# Reading a binder interface on an HNH endonuclease, one edit at a time

The target is a bacterial HNH endonuclease, a member of a family of enzymes that cut nucleic acids. The binder is a small helical protein of 69 residues.

Target: MIKLDRIPRPVELTTKLQGELTTEFKLTGKSVWNLDFIKKGLLSFSNDKCCYCEANIKEESKYLEVEHFHHKDKYKDEVLEWENLLPSCKKCNGTKNNHDTIIEPIIDPSIVDPKNHLKYWRYRIKGVDDLGRLTVSVLNLNDQDRLVKKRFEIGNAIQDKLEQLNELIDDYINGIQTSTRRKNRVVNGIKNLMKEGLPTAIYSATSATIILTDTEYSTLKSKLTQESLWDKELELLEIELGKSALELGK

Starting binder: MDLLQLLKKFIRSKKAFKMYLKIDNKGVSDEDIHEALEEFYELKKKGKADQKDLLRIFKRLLKKFEKNR

Computed backbone of the complex, before any changes:
Amino acid sequence: MIKLDRIPRPVELTTKLQGELTTEFKLTGKSVWNLDFIKKGLLSFSNDKCCYCEANIKEESKYLEVEHFHHKDKYKDEVLEWENLLPSCKKCNGTKNNHDTIIEPIIDPSIVDPKNHLKYWRYRIKGVDDLGRLTVSVLNLNDQDRLVKKRFEIGNAIQDKLEQLNELIDDYINGIQTSTRRKNRVVNGIKNLMKEGLPTAIYSATSATIILTDTEYSTLKSKLTQESLWDKELELLEIELGKSALELGK
Amino acid sequence: MDLLQLLKKFIRSKKAFKMYLKIDNKGVSDEDIHEALEEFYELKKKGKADQKDLLRIFKRLLKKFEKNR
Repeated sequence: MIKLDRIPRPVELTTKLQGELTTEFKLTGKSVWNLDFIKKGLLSFSNDKCCYCEANIKEESKYLEVEHFHHKDKYKDEVLEWENLLPSCKKCNGTKNNHDTIIEPIIDPSIVDPKNHLKYWRYRIKGVDDLGRLTVSVLNLNDQDRLVKKRFEIGNAIQDKLEQLNELIDDYINGIQTSTRRKNRVVNGIKNLMKEGLPTAIYSATSATIILTDTEYSTLKSKLTQESLWDKELELLEIELGKSALELGK
Repeated sequence: MDLLQLLKKFIRSKKAFKMYLKIDNKGVSDEDIHEALEEFYELKKKGKADQKDLLRIFKRLLKKFEKNR
């Protein structure tokens, strides 16, 4: 879960249309919010990801559900309130269900920075405070088969890549392979890996945390710095990952 | 080697990961998990260990904590 910067209310969502659709919902119980411009707006500010678990919600077998932060069964007047709408995957939306976020608050990632309330420990997301703990519980952010397993797979892939890049730069430093191609392969390899921790990437909080806290990353950065290969782009990528990365904590 | 490094080094299969999660969900201490992984590491240094041995060590750890509830 990362902080999302909500875009302005879509111009198509006029006060008149909002009022008409809200009345229709109250009379019929039909889902009136599945409009293309609403879905496009929600996907736009989440980078096509679930606002909670960061799963891709635009690809083939997955689709966006319009999440009502204040749930639709009690807060019927808010079902078309732009600030009440979030992009969610089916699983996170269904798990949240009719949880009353006014009475028992959870993180709204469009308002609250999740980094201030969540920590990471061994493929699990944990709460730092009551807001974070309730968020983890209500959303089941440690679903073992769906989320914890995915974080484990991501962690293994990151570790394998960092180990490979460390071996390649060692061969360069030790004079075994000193070509410009070898140098560029290592520098481009770490840049591409770090892009997996950017807000545009799926599971970016997990990837950013794992990358920045891995000893193979620190070692690789030290070697690249000593060889004058740690460039401005790598510095900027590290800063960006730091915005999404969670603190470690048991 | 610290516990996180040992976990990353040796927990590489889906079976080993499921076993680790089961151990962790039982509330097994970090010290006991660390000792189990160090036992596996010592066997691996001697050329006597594979993932089946890791699973055996984890199963033994689970049984110990189930009996001591």

Every structure and every outcome here is computed by a prediction model; none has been tested in the laboratory.

The site on the target has three parts. One helix offers Gln144, Val148, Lys149, Phe152, Asn156, Gln159, Asp160 and Glu163. A strand region supplies Tyr120, Arg122, Tyr123 and Arg124. A third patch includes Ile210, Thr213, Asp214 and Thr215, with Leu248 near the chain's end.

In the starting model, the binder's first helix places Leu3 and Leu7 against target Arg122, and Lys8 pairs with target Asp214. In the second helix, binder Phe17 rests among Tyr123, Val148 and Phe152, while Asp24 and Asn25 meet Arg124. Binder Lys14 lies beside target Lys149. At the third helix, binder Asp30 pairs with Arg122 and Lys250.

Each candidate below is compared with the working design, which changes only when a candidate is predicted to improve on it.

## Leu3Ala with Lys14Glu

Q: Is complex formation with the target favoured or disfavoured by Leu3Ala together with Lys14Glu?

A: Disfavoured, by prediction, so the starting binder remains the working design. Binder Leu3 covers target Arg122, and Lys14 sits close to the like-charged Lys149. The candidate has no reliably modelled pose, so its new contacts can't be read. Glu14 should suit Lys149 on charge, so the smaller Ala3 may be the problem, but the pair doesn't separate the two effects.

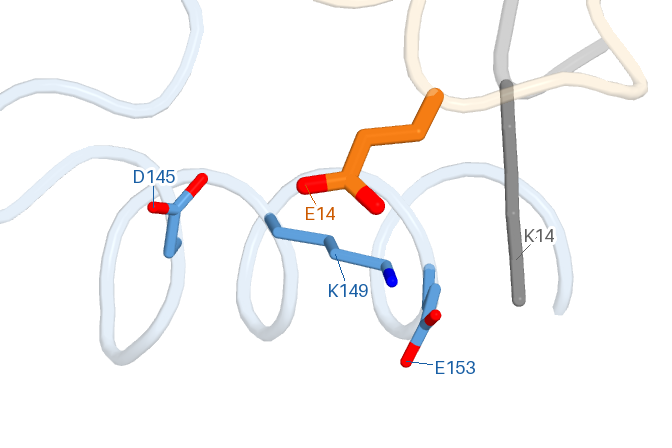
Close-up of Lys14Glu, with the old side chain in gray, the new one in orange and target residues Asp145, Lys149 and Glu153 in blue. Throughout, dashed lines are the polar contacts of just the one model drawn; a bond that most other predictions lack is treated as absent in the text.

## Tyr20Phe

Q: So if I introduce Tyr20Phe, does predicted binding go down?

A: No, it is predicted to go up, and by a wide margin. Phe20 enters the working design. Binder Tyr20, in the second helix, has only marginal contact with target Arg122, whereas Phe20 lies firmly against it. Elsewhere, binder Gln5 gains a hydrogen bond and packing with Thr215, and the backbone of Arg12 gains a hydrogen bond to Asn156. Lys8 loses its packing on Gln159. A plausible reason is that the less polar ring is better suited to lying along the arginine side chain.

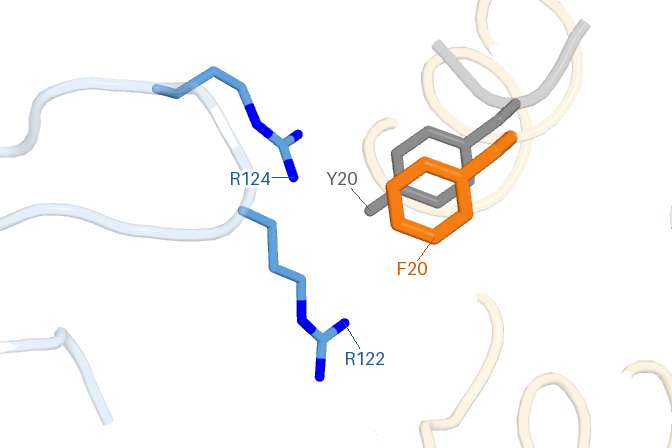
Close-up of Tyr20Phe beside target residues Arg122 and Arg124.

## Asp24Arg

Q: In a hypothetical where the working design acquires Asp24Arg, which direction would predicted binding move?

A: Downward, most likely, and far. The working design keeps Asp24. That second-helix residue forms salt bridges with two target arginines, Arg122 and Arg124. The model finds no dependable pose for the Arg24 candidate. The likely reason is charge: the edit replaces an attractive partner with a third positive group.

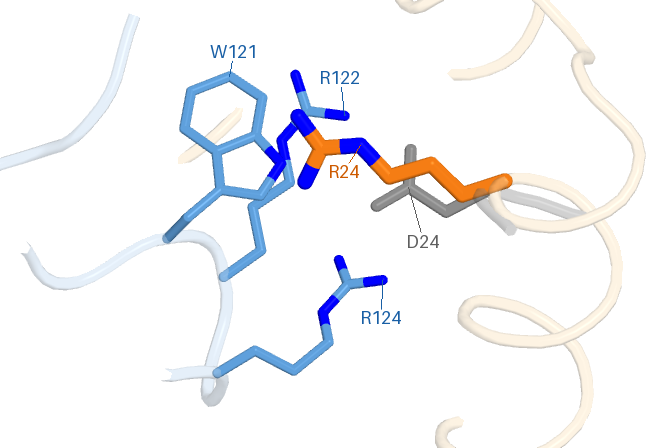
Close-up of Asp24Arg, laid onto the earlier design's pose, near target residues Trp121, Arg122 and Arg124.

## Phe17Arg with Asn25Arg

Q: If Phe17Arg and Asn25Arg were made together, would predicted binding to the target suffer?

A: Yes, it would suffer badly, and the working design stays unchanged. Binder Phe17 packs on target Tyr123, Val148 and Phe152, while Asn25, farther along the same helix, hydrogen-bonds to Arg124. With both edits, no trustworthy interface emerges. Positive charge probably fits poorly both in a largely hydrophobic patch and beside Arg124, though the candidate can't say which edit costs more.

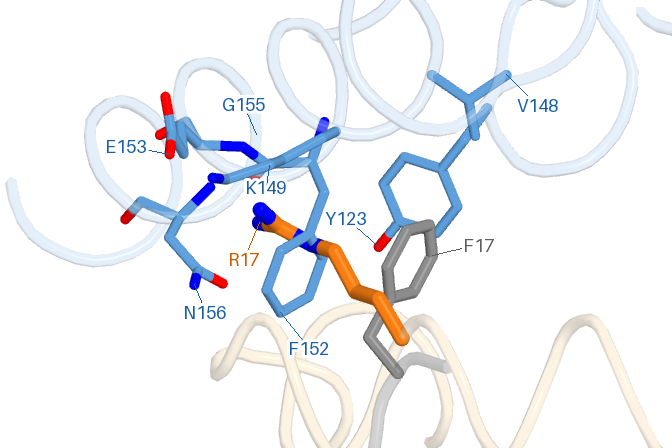
Close-up of Phe17Arg, laid onto the earlier design's pose, near target residues Tyr123, Val148, Lys149, Phe152, Glu153, Gly155 and Asn156.

## Phe17Met with Asn25His

Q: What does the pair Phe17Met and Asn25His do to the binder's predicted affinity for the target?

A: Lowers it, again by a large amount, so Phe17 and Asn25 remain. The same two contacts are at stake: Phe17 on Tyr123, Val148 and Phe152, and Asn25 with Arg124. The candidate's pose is too uncertain to show what replaces them. Met17 stays hydrophobic but loses the aromatic ring, which may matter here; His25 could equally contribute to the loss.

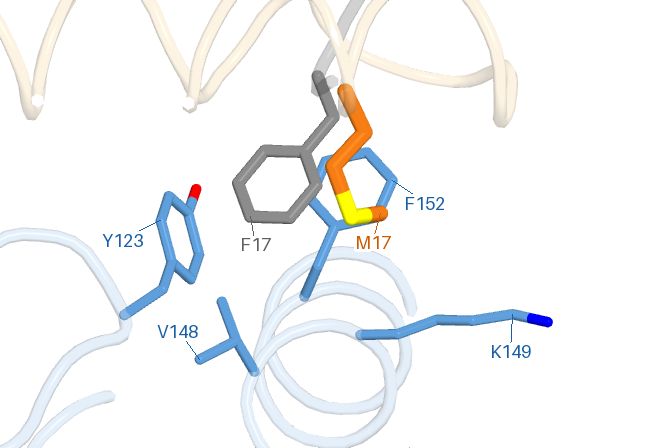
Close-up of Phe17Met, laid onto the earlier design's pose, near target residues Tyr123, Val148, Lys149 and Phe152.

## Ile33Leu

Q: What's the verdict on Ile33Leu?

A: Unfavourable, with much weaker predicted binding. The working design retains Ile33. This third-helix residue only grazes target Arg122, and Leu33 does the same. The two side chains are equal in size and both hydrophobic, and the contacts do not explain so large a drop.

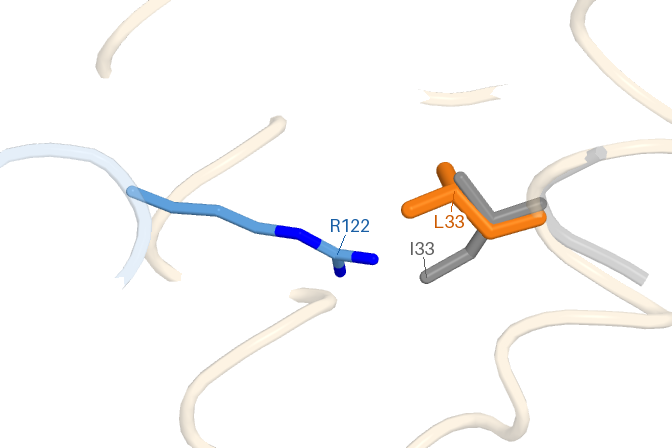
Close-up of Ile33Leu beside target residue Arg122.

## Leu4Phe with Lys14Glu

Q: Is complex formation with the target favoured or disfavoured by Leu4Phe together with Lys14Glu?

A: Favoured, the model predicts, and both edits join the working design. In the first helix, binder Leu4 makes slight contact with target Leu248; Phe4 packs on Tyr120, Arg122, Tyr123 and Leu248. At the start of the second helix, Glu14 still packs on Lys149 but now forms a salt bridge where Lys14 had placed like charges together. A broader aromatic contact and a better charge match could both help, but their shares are unknown.

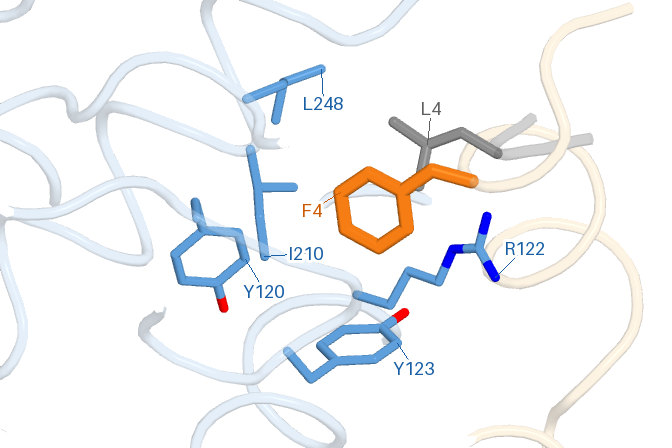
Close-up of Leu4Phe near target residues Tyr120, Arg122, Tyr123, Ile210 and Leu248.

## Asp30Glu

Q: So if I introduce Asp30Glu, does predicted binding go down?

A: No, it holds about steady, and the working design keeps Asp30. The third-helix aspartate forms a salt bridge with target Arg122, and so does Glu30. The likely reading is that negative charge matters more here than the side chain's exact length.

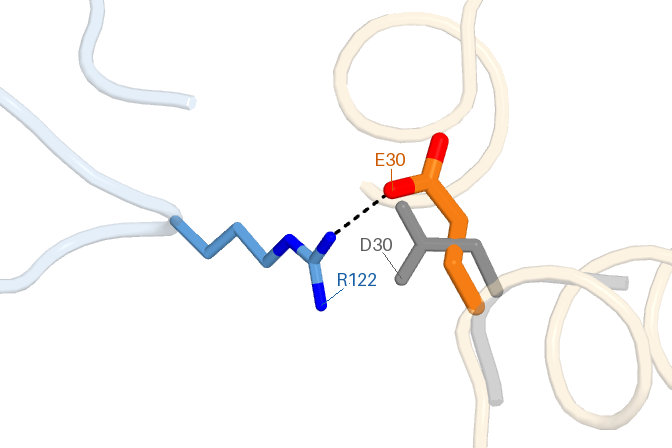
Close-up of Asp30Glu beside target residue Arg122.

## Lys18Ser

Q: In a hypothetical where the working design acquires Lys18Ser, which direction would predicted binding move?

A: Probably nowhere; it stays about flat, and Lys18 is retained. Binder Lys18, in the second helix, forms a salt bridge with target Asp145. Ser18 has no lasting contact with the target. The modelled salt bridge therefore seems to add little overall.

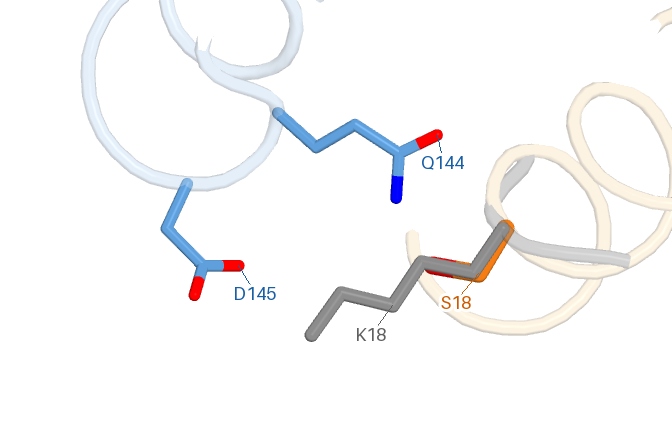
Close-up of Lys18Ser near target residues Gln144 and Asp145.

## Ser13Met

Q: If Ser13Met were made, would predicted binding to the target suffer?

A: Yes, severely, so Ser13 stays in the working design. In the loop between the first two helices, Ser13 makes only light contact with target Phe152. Met13 packs on Phe152 and Asn156, yet the whole binder shifts. Leu3 loses Arg122, and Phe4 loses Tyr120 and Leu248. New contacts from Gln5 to Gln159, Lys8 to Asn156 and Lys9 to Glu163 do not make up for this. The larger side chain may be forcing the shift.

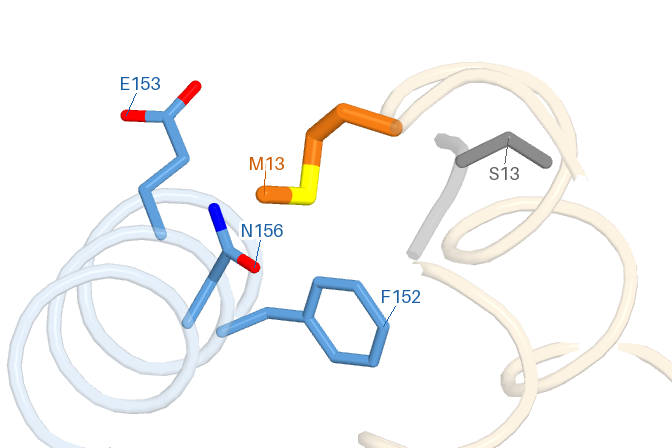
Close-up of Ser13Met near target residues Phe152, Glu153 and Asn156.

## Phe17Trp

Q: What does Phe17Trp do to the binder's predicted affinity for the target?

A: Lowers it plainly, and the working design keeps Phe17. Trp17 still packs on target Val148 and Phe152 and adds Gln144 and Lys149, but it gives up Tyr123. Binder Phe4 also loses Tyr120 and Leu248, Arg12 loses its packing on Gln159, and Glu14 comes near the like-charged Asp145. Trp keeps the aromatic character, so its greater size is the likelier difficulty.

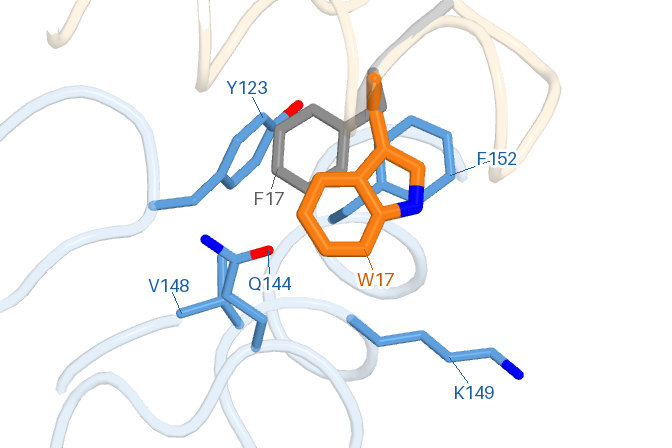
Close-up of Phe17Trp near target residues Tyr123, Gln144, Val148, Lys149 and Phe152.

## Phe17Gln

Q: What's the verdict on Phe17Gln?

A: Unfavourable, with far weaker predicted binding; Phe17 remains. Gln17 keeps packing on target Phe152 but loses Tyr123 and Val148. The pose moves, costing Leu3 its contact with Arg122 and Phe4 its contacts with Tyr120 and Arg122. Lys8 gains packing on Gln159, and Asp30 gains a salt bridge with Lys250, without rescuing the candidate. A polar side chain is probably a poor match for this patch.

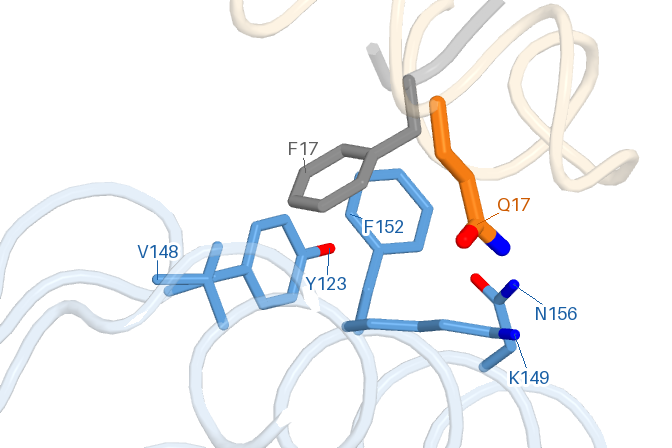
Close-up of Phe17Gln near target residues Tyr123, Val148, Lys149, Phe152 and Asn156.

## Lys8Arg with Glu14Leu

Q: Is complex formation with the target favoured or disfavoured by Lys8Arg together with Glu14Leu?

A: Strongly disfavoured, according to the prediction, so neither edit is carried forward. Binder Lys8 pairs with target Asp214, and Glu14 with Lys149. The candidate yields no pose firm enough to interpret. Arg8 preserves the positive charge while Leu14 removes a negative one, which makes the lost charge pairing at Lys149 a reasonable suspect, not a proven cause.

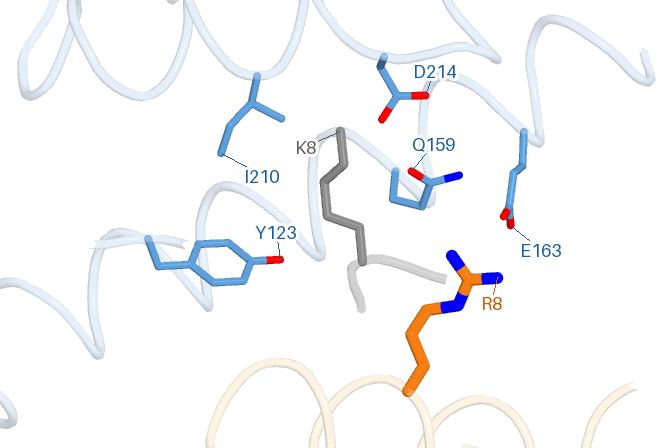
Close-up of Lys8Arg, laid onto the earlier design's pose, near target residues Tyr123, Gln159, Glu163, Ile210 and Asp214.

## Lys8Ile with Ile11Val

Q: So if I introduce Lys8Ile and Ile11Val together, does predicted binding go down?

A: No, it is predicted to go up, and both edits enter the working design. Ile8 gives up the salt bridge with target Asp214 but packs on Gln159, Ile210 and Thr213. In the loop, Val11 touches Phe152 and Asn156 only lightly, where Ile11 had packed on Phe152. Met1 now reaches Thr215, and Phe4 and Gln5 pack on Thr213. In exchange, Gln5 loses its hydrogen bonds to Thr215, and Glu14 loses packing on Lys149. Hydrophobic contact at position 8 may outweigh the lost charge pair, but the edits are not tested apart.

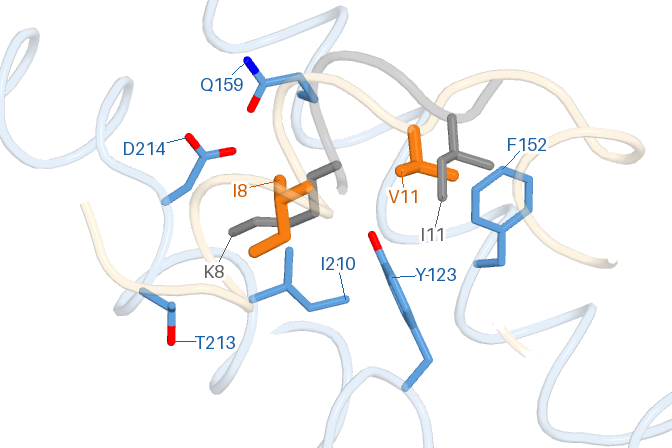
Close-up of Lys8Ile and Ile11Val near target residues Tyr123, Phe152, Gln159, Ile210, Thr213 and Asp214.

## Phe4Leu with Arg12Leu

Q: In a hypothetical where the working design acquires Phe4Leu and Arg12Leu, which direction would predicted binding move?

A: Downward, most likely, and by a lot; Phe4 and Arg12 stay. Phe4 packs on target Tyr120, Arg122, Tyr123, Thr213 and Leu248. Arg12 forms salt bridges with Asp160 and Glu163, packs on Gln159, and hydrogen-bonds to Asn156 through both its backbone and its side chain. Neither leucine keeps a stable contact. The pose shifts, and contacts from Met1 and Gln5 disappear too. Losing the aromatic ring and the positive charge together plausibly explains the fall, without dividing the blame.

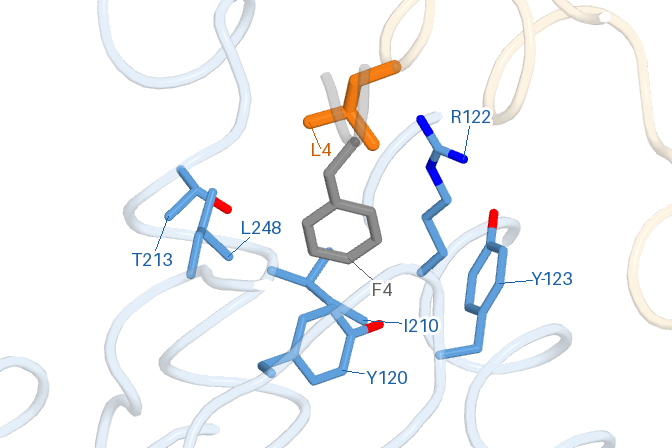
Close-up of Phe4Leu near target residues Tyr120, Arg122, Tyr123, Ile210, Thr213 and Leu248.

## Leu3Arg with Asp30Ala

Q: If Leu3Arg and Asp30Ala were made together, would predicted binding to the target suffer?

A: Yes, heavily, and the working design is left as it was. Leu3 packs on target Arg122, and Asp30 forms a salt bridge with the same residue. Arg3 finds no lasting contact, and Ala30 just brushes Arg122. Phe4 loses Tyr120, Tyr123 and Thr213, while Lys9 gains contacts with Gln159, Asp214 and Thr215. Placing positive charge near Arg122 while removing a negative partner is a likely cause, shared between the edits.

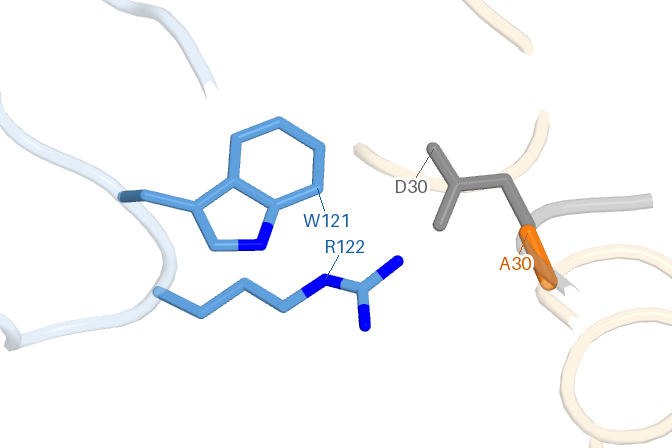
Close-up of Asp30Ala near target residues Trp121 and Arg122.

## The overall best

The best design is the working design containing Tyr20Phe, Leu4Phe, Lys14Glu, Lys8Ile and Ile11Val. It is predicted to bind far better than the starting binder, with a confidently modelled interface.

Final binder: MDLFQLLIKFVRSEKAFKMFLKIDNKGVSDEDIHEALEEFYELKKKGKADQKDLLRIFKRLLKKFEKNR

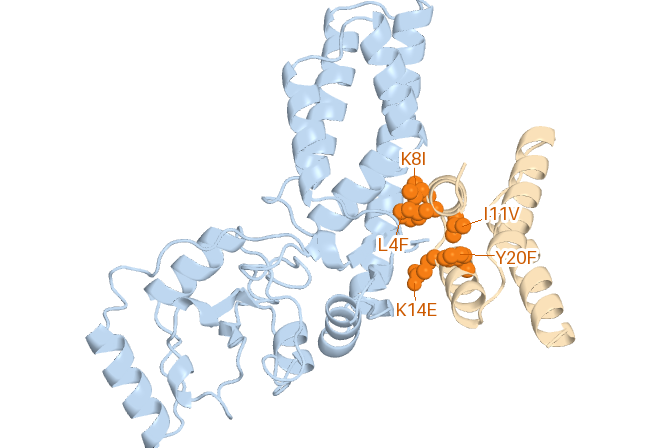
The whole final complex, with the target in pale blue, the binder in pale orange and the side chains that differ from the start as orange spheres.

## What this target wants from a binder

The predictions favor phenylalanine at binder position 17, against target Tyr123, Val148 and Phe152. Trp and Gln each do worse alone, and Met and Arg do worse in pairs. Phe at position 20 is the clearest gain, since it is tested alone against Arg122. Phe at position 4 also looks valuable across the strand and Leu248, although its evidence comes from paired edits.

Around target Arg122 and Arg124, the predictions favor negative charge. Asp24 should not become Arg, and position 30 accepts Asp or Glu. Leu3 appears useful on Arg122, but both of its replacements were tested alongside other edits. Asn25 is best kept, with similar doubt.

On the long target helix, Arg12 suits Asp160, Glu163 and Asn156, and Glu14 suits Lys149; both inferences rest on paired edits. Ile8 fits the patch around Ile210 and Thr213, though it arrives together with Val11. Keep Ser13 small. Ile33 is also worth keeping, for reasons the contacts do not reveal, while position 18 tolerates change.

Above all, the predictions advise against placing positive charge beside the target's arginines, polar groups in the Phe17 patch, or extra bulk where it shifts the whole binder. A new local contact does not guarantee a better interface.